# Mutating a minibinder against a MarR family regulator

The target is a MarR family DNA-binding transcriptional regulator from Bacillota.

Target sequence: MQGLLQRFFSLHRPLLSKLNELLGEYNLSYSLWQVILYLKNNQPSSLVDIANYYDIEKPSITRRVHRLEEGLIVKTISGKDRREKIIELTEIGEELYKVCRERITELENNVVRDISENDQISTFETLTKIQKNITNEKEI

Starting binder: HKSKEELLKQARGFVNYIKIFFERKAKKGKLTSEEVSRFNKLYGRYEKMKFSLGSFSKKEVQDLADELRSFLKEVAQ

In silico complex, binder last:
Amino acid sequence: MQGLLQRFFSLHRPLLSKLNELLGEYNLSYSLWQVILYLKNNQPSSLVDIANYYDIEKPSITRRVHRLEEGLIVKTISGKDRREKIIELTEIGEELYKVCRERITELENNVVRDISENDQISTFETLTKIQKNITNEKEI
Amino acid sequence: HKSKEELLKQARGFVNYIKIFFERKAKKGKLTSEEVSRFNKLYGRYEKMKFSLGSFSKKEVQDLADELRSFLKEVAQ
């Protein structure tokens, strides 16, 4: 279908803008939120694990983690003889996750208002297939 | 070597985190008038700096951020 990529890009920017505005109230961004979300589901974790999960360069993850440590959101729990940091959420980070998750869920519900559950499921499945096609281009 | 603007942004973050914990403590009936009084003084300083940052030294902004950081640690325990 012509215009599918144009439609995706036209949605991406305003959605990301709304997420960054919402998260900015808590001195966060979507990039910082990605680290918090990963830790909530996978902590304790190394920086390499986070970088690999999101397919993001380790220096970028290192900078994000540093910002979160300065904000008391993330702490290092690795032993002294380890070469790589192992990190987890602080109590502040855990509480911030709950508050931001609730706000993001409200945004998500508003974005899909008046869209049937069937259309939402179909859209989710279609996007999943598109993602696989992008990442597995040699499997055509 | 954070700028005054960056330090104030950090202070704003800590203010918002303290509010989160205050709401939690209030729901449990554990928020004291002493804690509210201490926060109101810090918040008043933050509000003045937000309105007229140029009137404050970098040290004054850093001191506020450090006091907010300390208070947040107490409240989050």

All structures here are computed, and every gain, loss or preservation of binding is a prediction rather than a measurement.

Step 1. Mutating binder arginine 69 to tyrosine is predicted to weaken binding greatly. In the starting design, our first incumbent, Arg69 reaches from helix 3 to hydrogen-bond with the backbone of target Glu70 and rest against target Leu72. The variant has no reliable bound arrangement, perhaps because a rigid ring cannot follow arginine's path to that backbone.

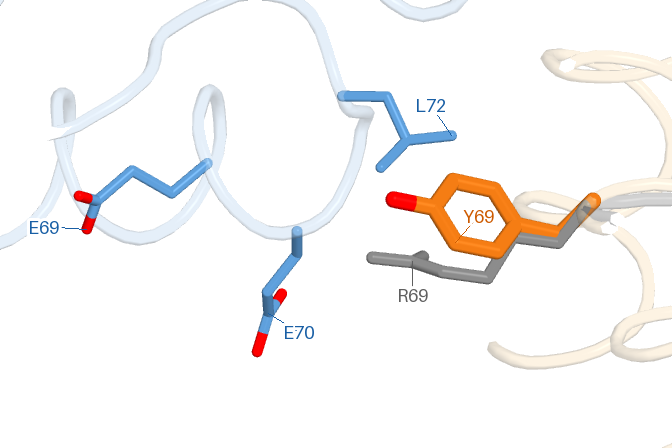
Arginine 69 to tyrosine, overlaid on the earlier pose, with the old side chain gray, the new one orange and target Glu69, Glu70 and Leu72 blue. Dashes in these pictures mark polar contacts in a single prediction; the text follows the consensus of the predictions, so the two can differ.

Step 2. With binder arginine 69 changed to leucine, predicted binding falls sharply. Leucine could in principle pack against target Leu72, but its side chain cannot donate a hydrogen bond to target Glu70. No dependable complex emerges, suggesting that nonpolar contact alone is insufficient.

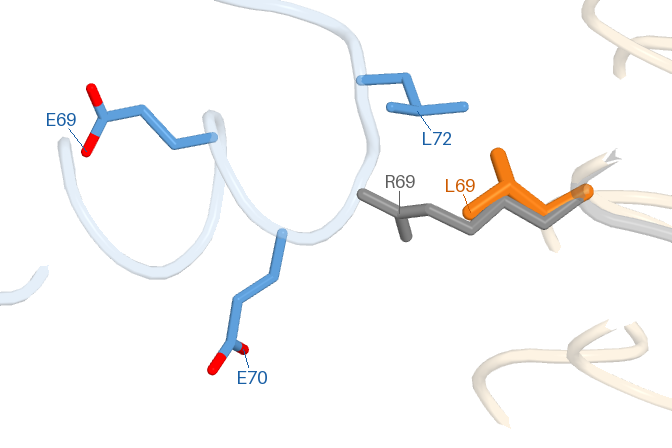
Arginine 69 to leucine, overlaid on the earlier pose beside target Glu69, Glu70 and Leu72.

Step 3. Binder arginine 69 to phenylalanine is predicted to bind much more weakly than the incumbent. Its placement on the target is uncertain. The ring lacks both the hydrogen-bond donors and the positive charge that probably suit arginine to this acidic stretch.

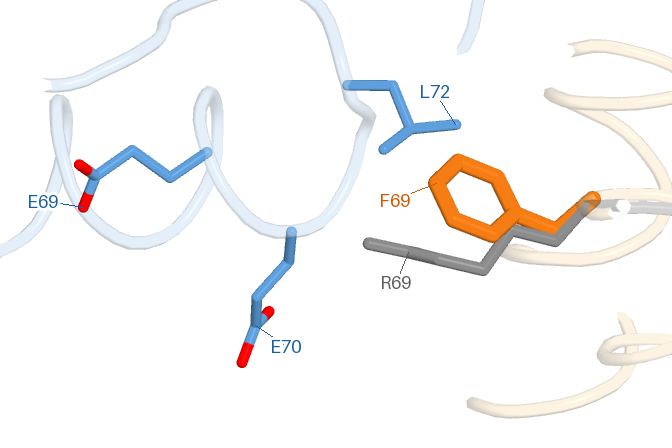
Arginine 69 to phenylalanine, overlaid on the earlier pose near target Glu69, Glu70 and Leu72.

Step 4. Changing binder isoleucine 20 to phenylalanine is predicted to weaken binding severely. Ile20, in helix 1, packs against target Tyr26 and Val99. Phenylalanine is also hydrophobic, yet gives no trustworthy docking, so shape or size probably matters here.

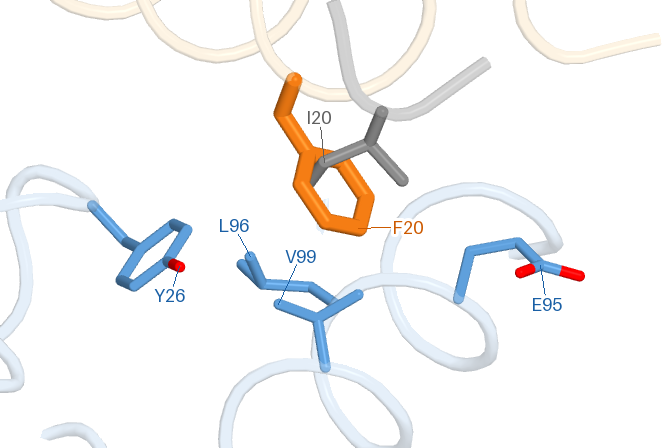
Isoleucine 20 to phenylalanine, with target Tyr26, Glu95, Leu96 and Val99.

Step 5. A large loss of predicted binding follows the mutation of binder isoleucine 20 to lysine. The model cannot place this variant with confidence. A long, charged side chain is presumably a poor substitute for the compact hydrocarbon that meets target Tyr26 and Val99.

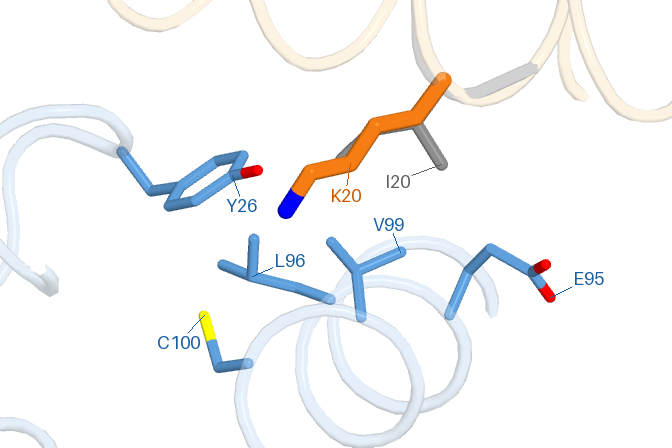
Isoleucine 20 to lysine, overlaid on the earlier pose among target Tyr26, Glu95, Leu96, Val99 and Cys100.

Step 6. Binder leucine 72 to tryptophan is predicted to weaken binding substantially. This helix 3 leucine lies against target Ile92. The variant's position is unresolved, and its broad double ring may be unable to reproduce the fit between two branched side chains.

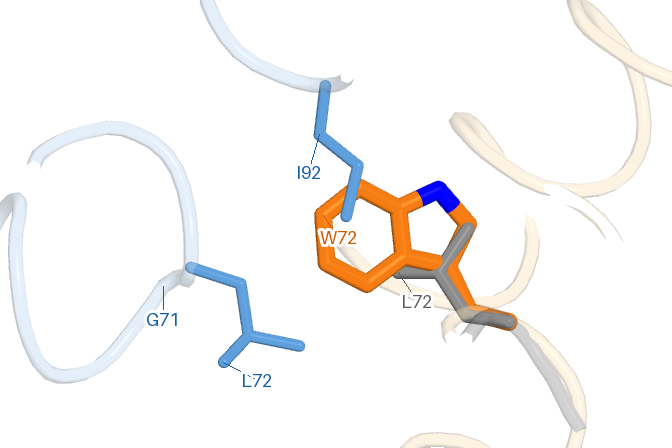
Binder leucine 72 to tryptophan, overlaid on the earlier pose with target Gly71, Leu72 and Ile92.

Step 7. When binder phenylalanine 14 becomes histidine, predicted binding is far weaker. Phe14, in helix 1, sits against target Gly71, where the absence of a side chain lets a flat ring approach the backbone. Histidine yields no convincing complex, possibly because its smaller, more polar ring covers that spot poorly.

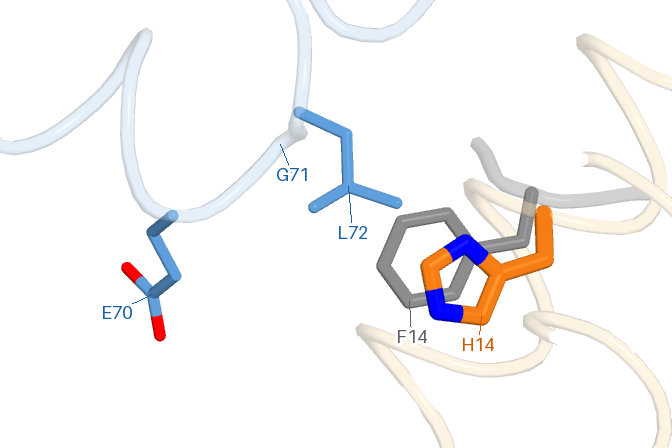
Phenylalanine 14 to histidine, beside target Glu70, Gly71 and Leu72.

Step 8. Mutating binder arginine 69 to tryptophan is predicted to weaken binding drastically, and the docking is again unreliable. Tryptophan, like tyrosine, can donate a hydrogen bond, so merely having a donor is not enough. The contact with target Glu70 may depend on arginine's reach, flexibility and charge.

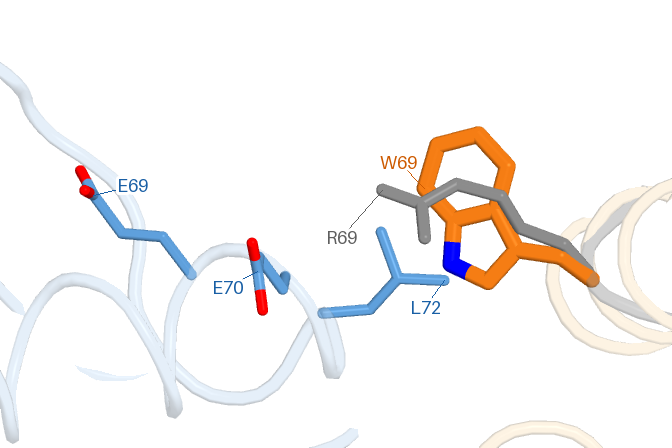
Arginine 69 to tryptophan, overlaid on the earlier pose next to target Glu69, Glu70 and Leu72.

Step 9. For binder phenylalanine 14 to arginine, the prediction is much weaker binding. Although target Glu70 is nearby, adding a positive charge produces no well-defined complex. The likely cost is the loss of the nonpolar ring against target Gly71.

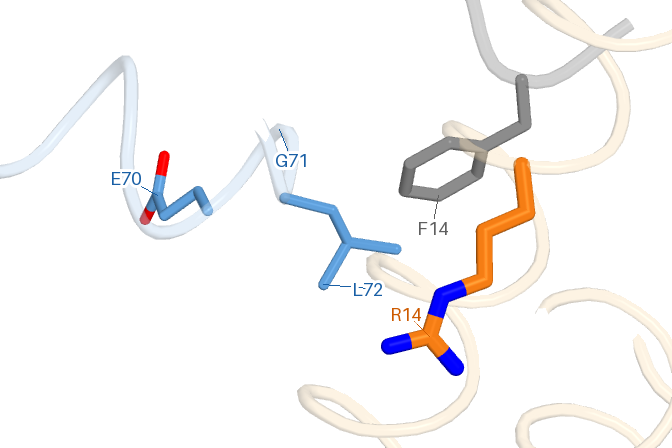
Phenylalanine 14 to arginine, with target Glu70, Gly71 and Leu72.

Step 10. Binder isoleucine 20 to tyrosine brings a steep drop in predicted binding. As with phenylalanine and lysine, the bound arrangement is uncertain. All three extend farther than isoleucine, suggesting limited room beside target Tyr26 and Val99.

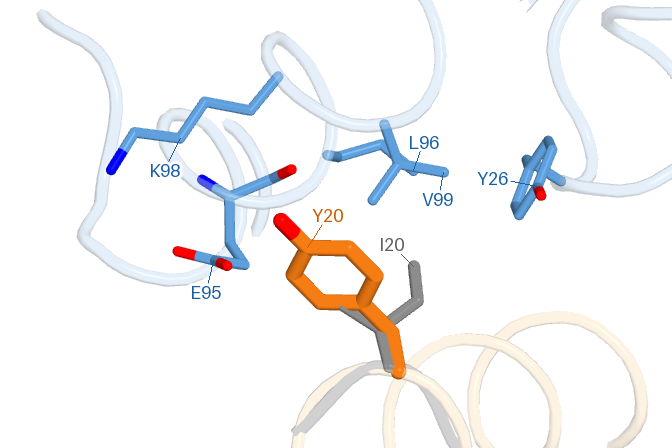
Isoleucine 20 to tyrosine, overlaid on the earlier pose among target Tyr26, Glu95, Leu96, Lys98 and Val99.

Step 11. Changing binder leucine 72 to methionine is predicted to weaken binding greatly. Methionine is hydrophobic and close to leucine in size, yet gives no secure placement. Branched shape may matter against target Ile92, though the contacts do not explain so large a loss.

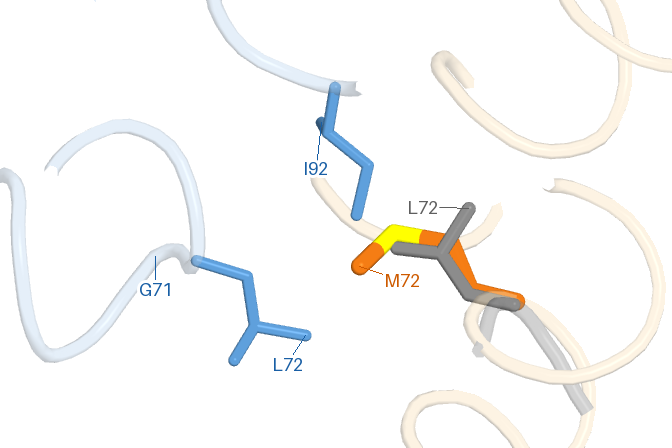
Binder leucine 72 to methionine, overlaid on the earlier pose near target Gly71, Leu72 and Ile92.

Step 12. With binder phenylalanine 14 mutated to isoleucine, binding is expected to be far weaker. The side chain stays nonpolar, but the complex cannot be modelled reliably. Taken with histidine and arginine, this suggests that target Gly71 is best covered by a surface both flat and hydrophobic.

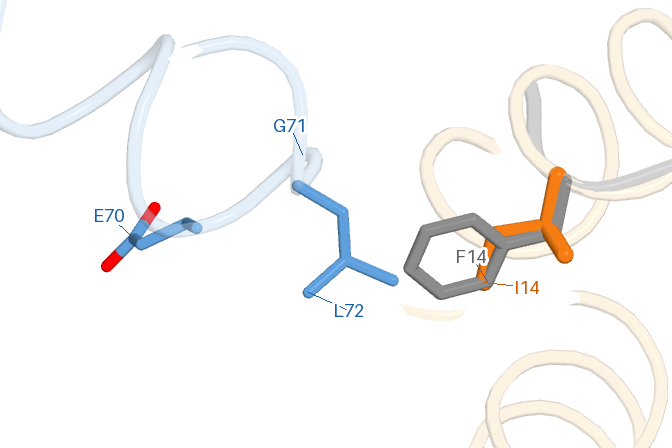
Phenylalanine 14 to isoleucine, overlaid on the earlier pose beside target Glu70, Gly71 and Leu72.

Step 13. Binder arginine 12 to serine is predicted to strengthen binding. Arg12, in helix 1, hydrogen-bonds to the backbone of target Gly24, whereas serine makes no consistent contact with the target. The contacts do not account for the gain, although holding a long, flexible side chain in place may cost more than this bond returns. The Ser12 variant becomes the incumbent.

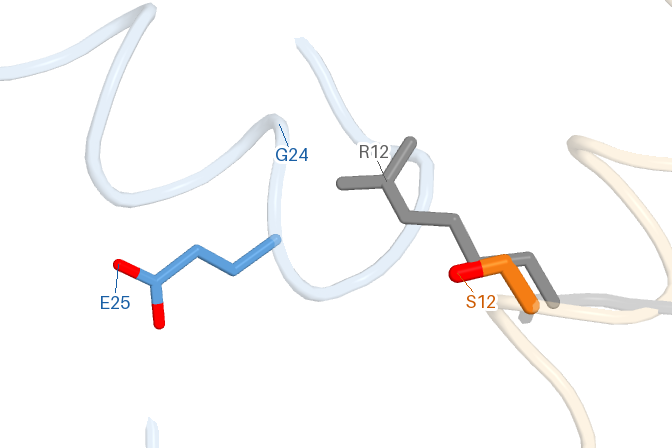
Arginine 12 to serine, with target Gly24 and Glu25.

Step 14. Predicted binding improves when binder arginine 24 is changed to lysine. In the incumbent, this helix 1 arginine packs against target Glu95 and forms a salt bridge with it. Lysine does both as well, so a positive charge on a long stem seems to suit the site, but the contacts leave its advantage unexplained. Lys24 is carried forward with Ser12.

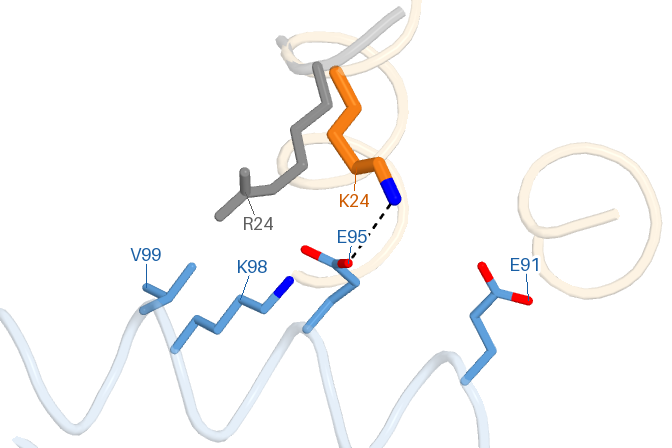
Arginine 24 to lysine, near target Glu91, Glu95, Lys98 and Val99.

Step 15. Mutating binder glutamine 10 to histidine is predicted to weaken binding severely. Gln10, in helix 1, only grazes target Asn27 and Glu70, while histidine forms a hydrogen bond to that asparagine. The contacts offer no reason for the loss, and an added bond evidently does not guarantee a better design. The incumbent keeps Gln10.

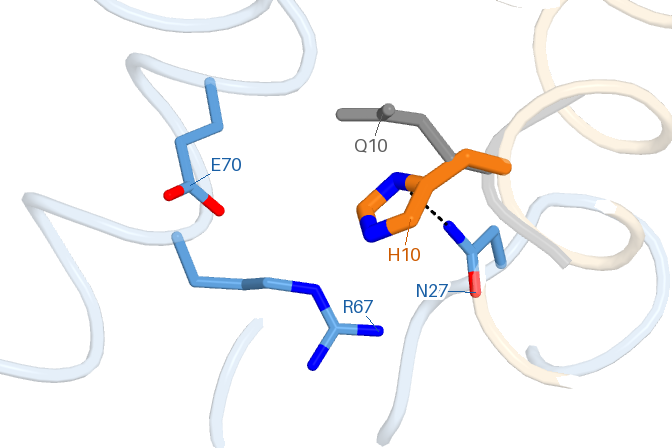
Glutamine 10 to histidine, with target Asn27, Arg67 and Glu70.

Step 16. Binder asparagine 16 to alanine is predicted to strengthen binding. Asn16 hydrogen-bonds to the backbone of target Glu25 and leans on target Tyr26, while alanine only brushes them. Elsewhere, the backbone of binder Lys9 gains a hydrogen bond to target Asn27. Alanine is small and favors helices, so it may steady helix 1 or let it settle differently. Ala16 joins Ser12 and Lys24 in the incumbent.

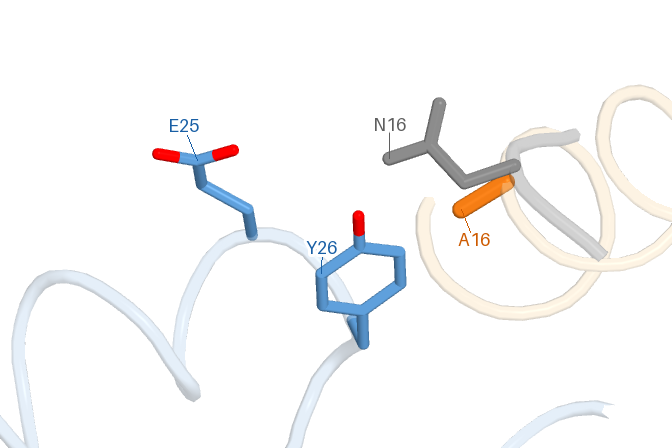
Asparagine 16 to alanine, beside target Glu25 and Tyr26.

Step 17. Changing binder lysine 9 to asparagine leaves predicted binding essentially unchanged. Both residues hydrogen-bond to target Asn27 through their backbone, which probably explains why the side chain matters little. The incumbent retains Lys9.

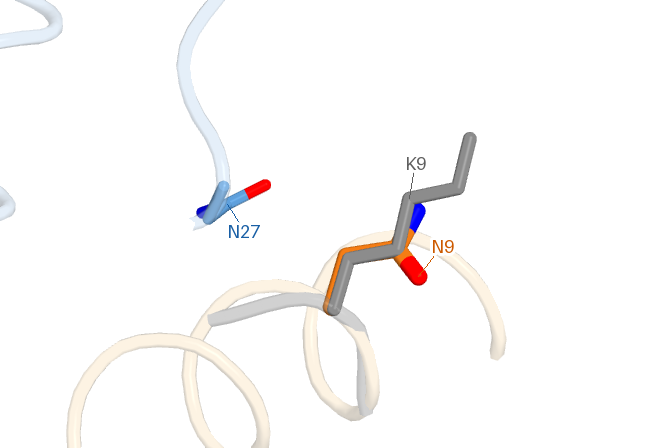
Lysine 9 to asparagine, with target Asn27.

The best design overall combines arginine 12 to serine, asparagine 16 to alanine and arginine 24 to lysine. Its interface is modelled with confidence, and it is predicted to bind far more strongly than the starting design.

Final binder: HKSKEELLKQASGFVAYIKIFFEKKAKKGKLTSEEVSRFNKLYGRYEKMKFSLGSFSKKEVQDLADELRSFLKEVAQ

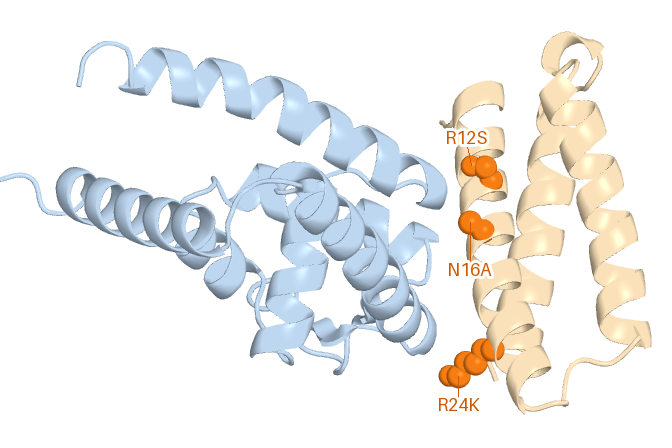
The final complex, with the target pale blue, the binder pale orange and the mutated side chains as orange spheres.

Against this target, the predictions favor a closely fitted hydrophobic center. On binder helix 1, that means a flat, nonpolar Phe14 against target Gly71 and Leu72, and a compact Ile20 against target Tyr26, Leu96 and Val99. Binder Tyr17 hydrogen-bonds to the backbone of target Tyr26 and packs against that residue, Ile73, Ile92 and Leu96, while binder Phe21 meets target Glu91, Ile92 and Glu95. On helix 3, a branched leucine at 72 contacts target Leu72 and Ile92, flanked by binder Lys73 and Ala76.

Around this center, the predictions favor positive side chains facing target glutamates: Arg69 to the backbone of Glu70, Lys24 to Glu95 and, from a loop, Lys2 to Glu70. Binder positions 2, 17, 21, 73 and 76 are not mutated here, so their roles rest on modelled contacts alone. Small residues are preferred at binder positions 12 and 16, even at the cost of hydrogen bonds, and position 9 accepts lysine or asparagine. The changes predicted to harm binding, and so to avoid, are rings or leucine at 69, longer side chains at 20, tryptophan or methionine at 72, histidine, arginine or isoleucine at 14, and histidine at 10.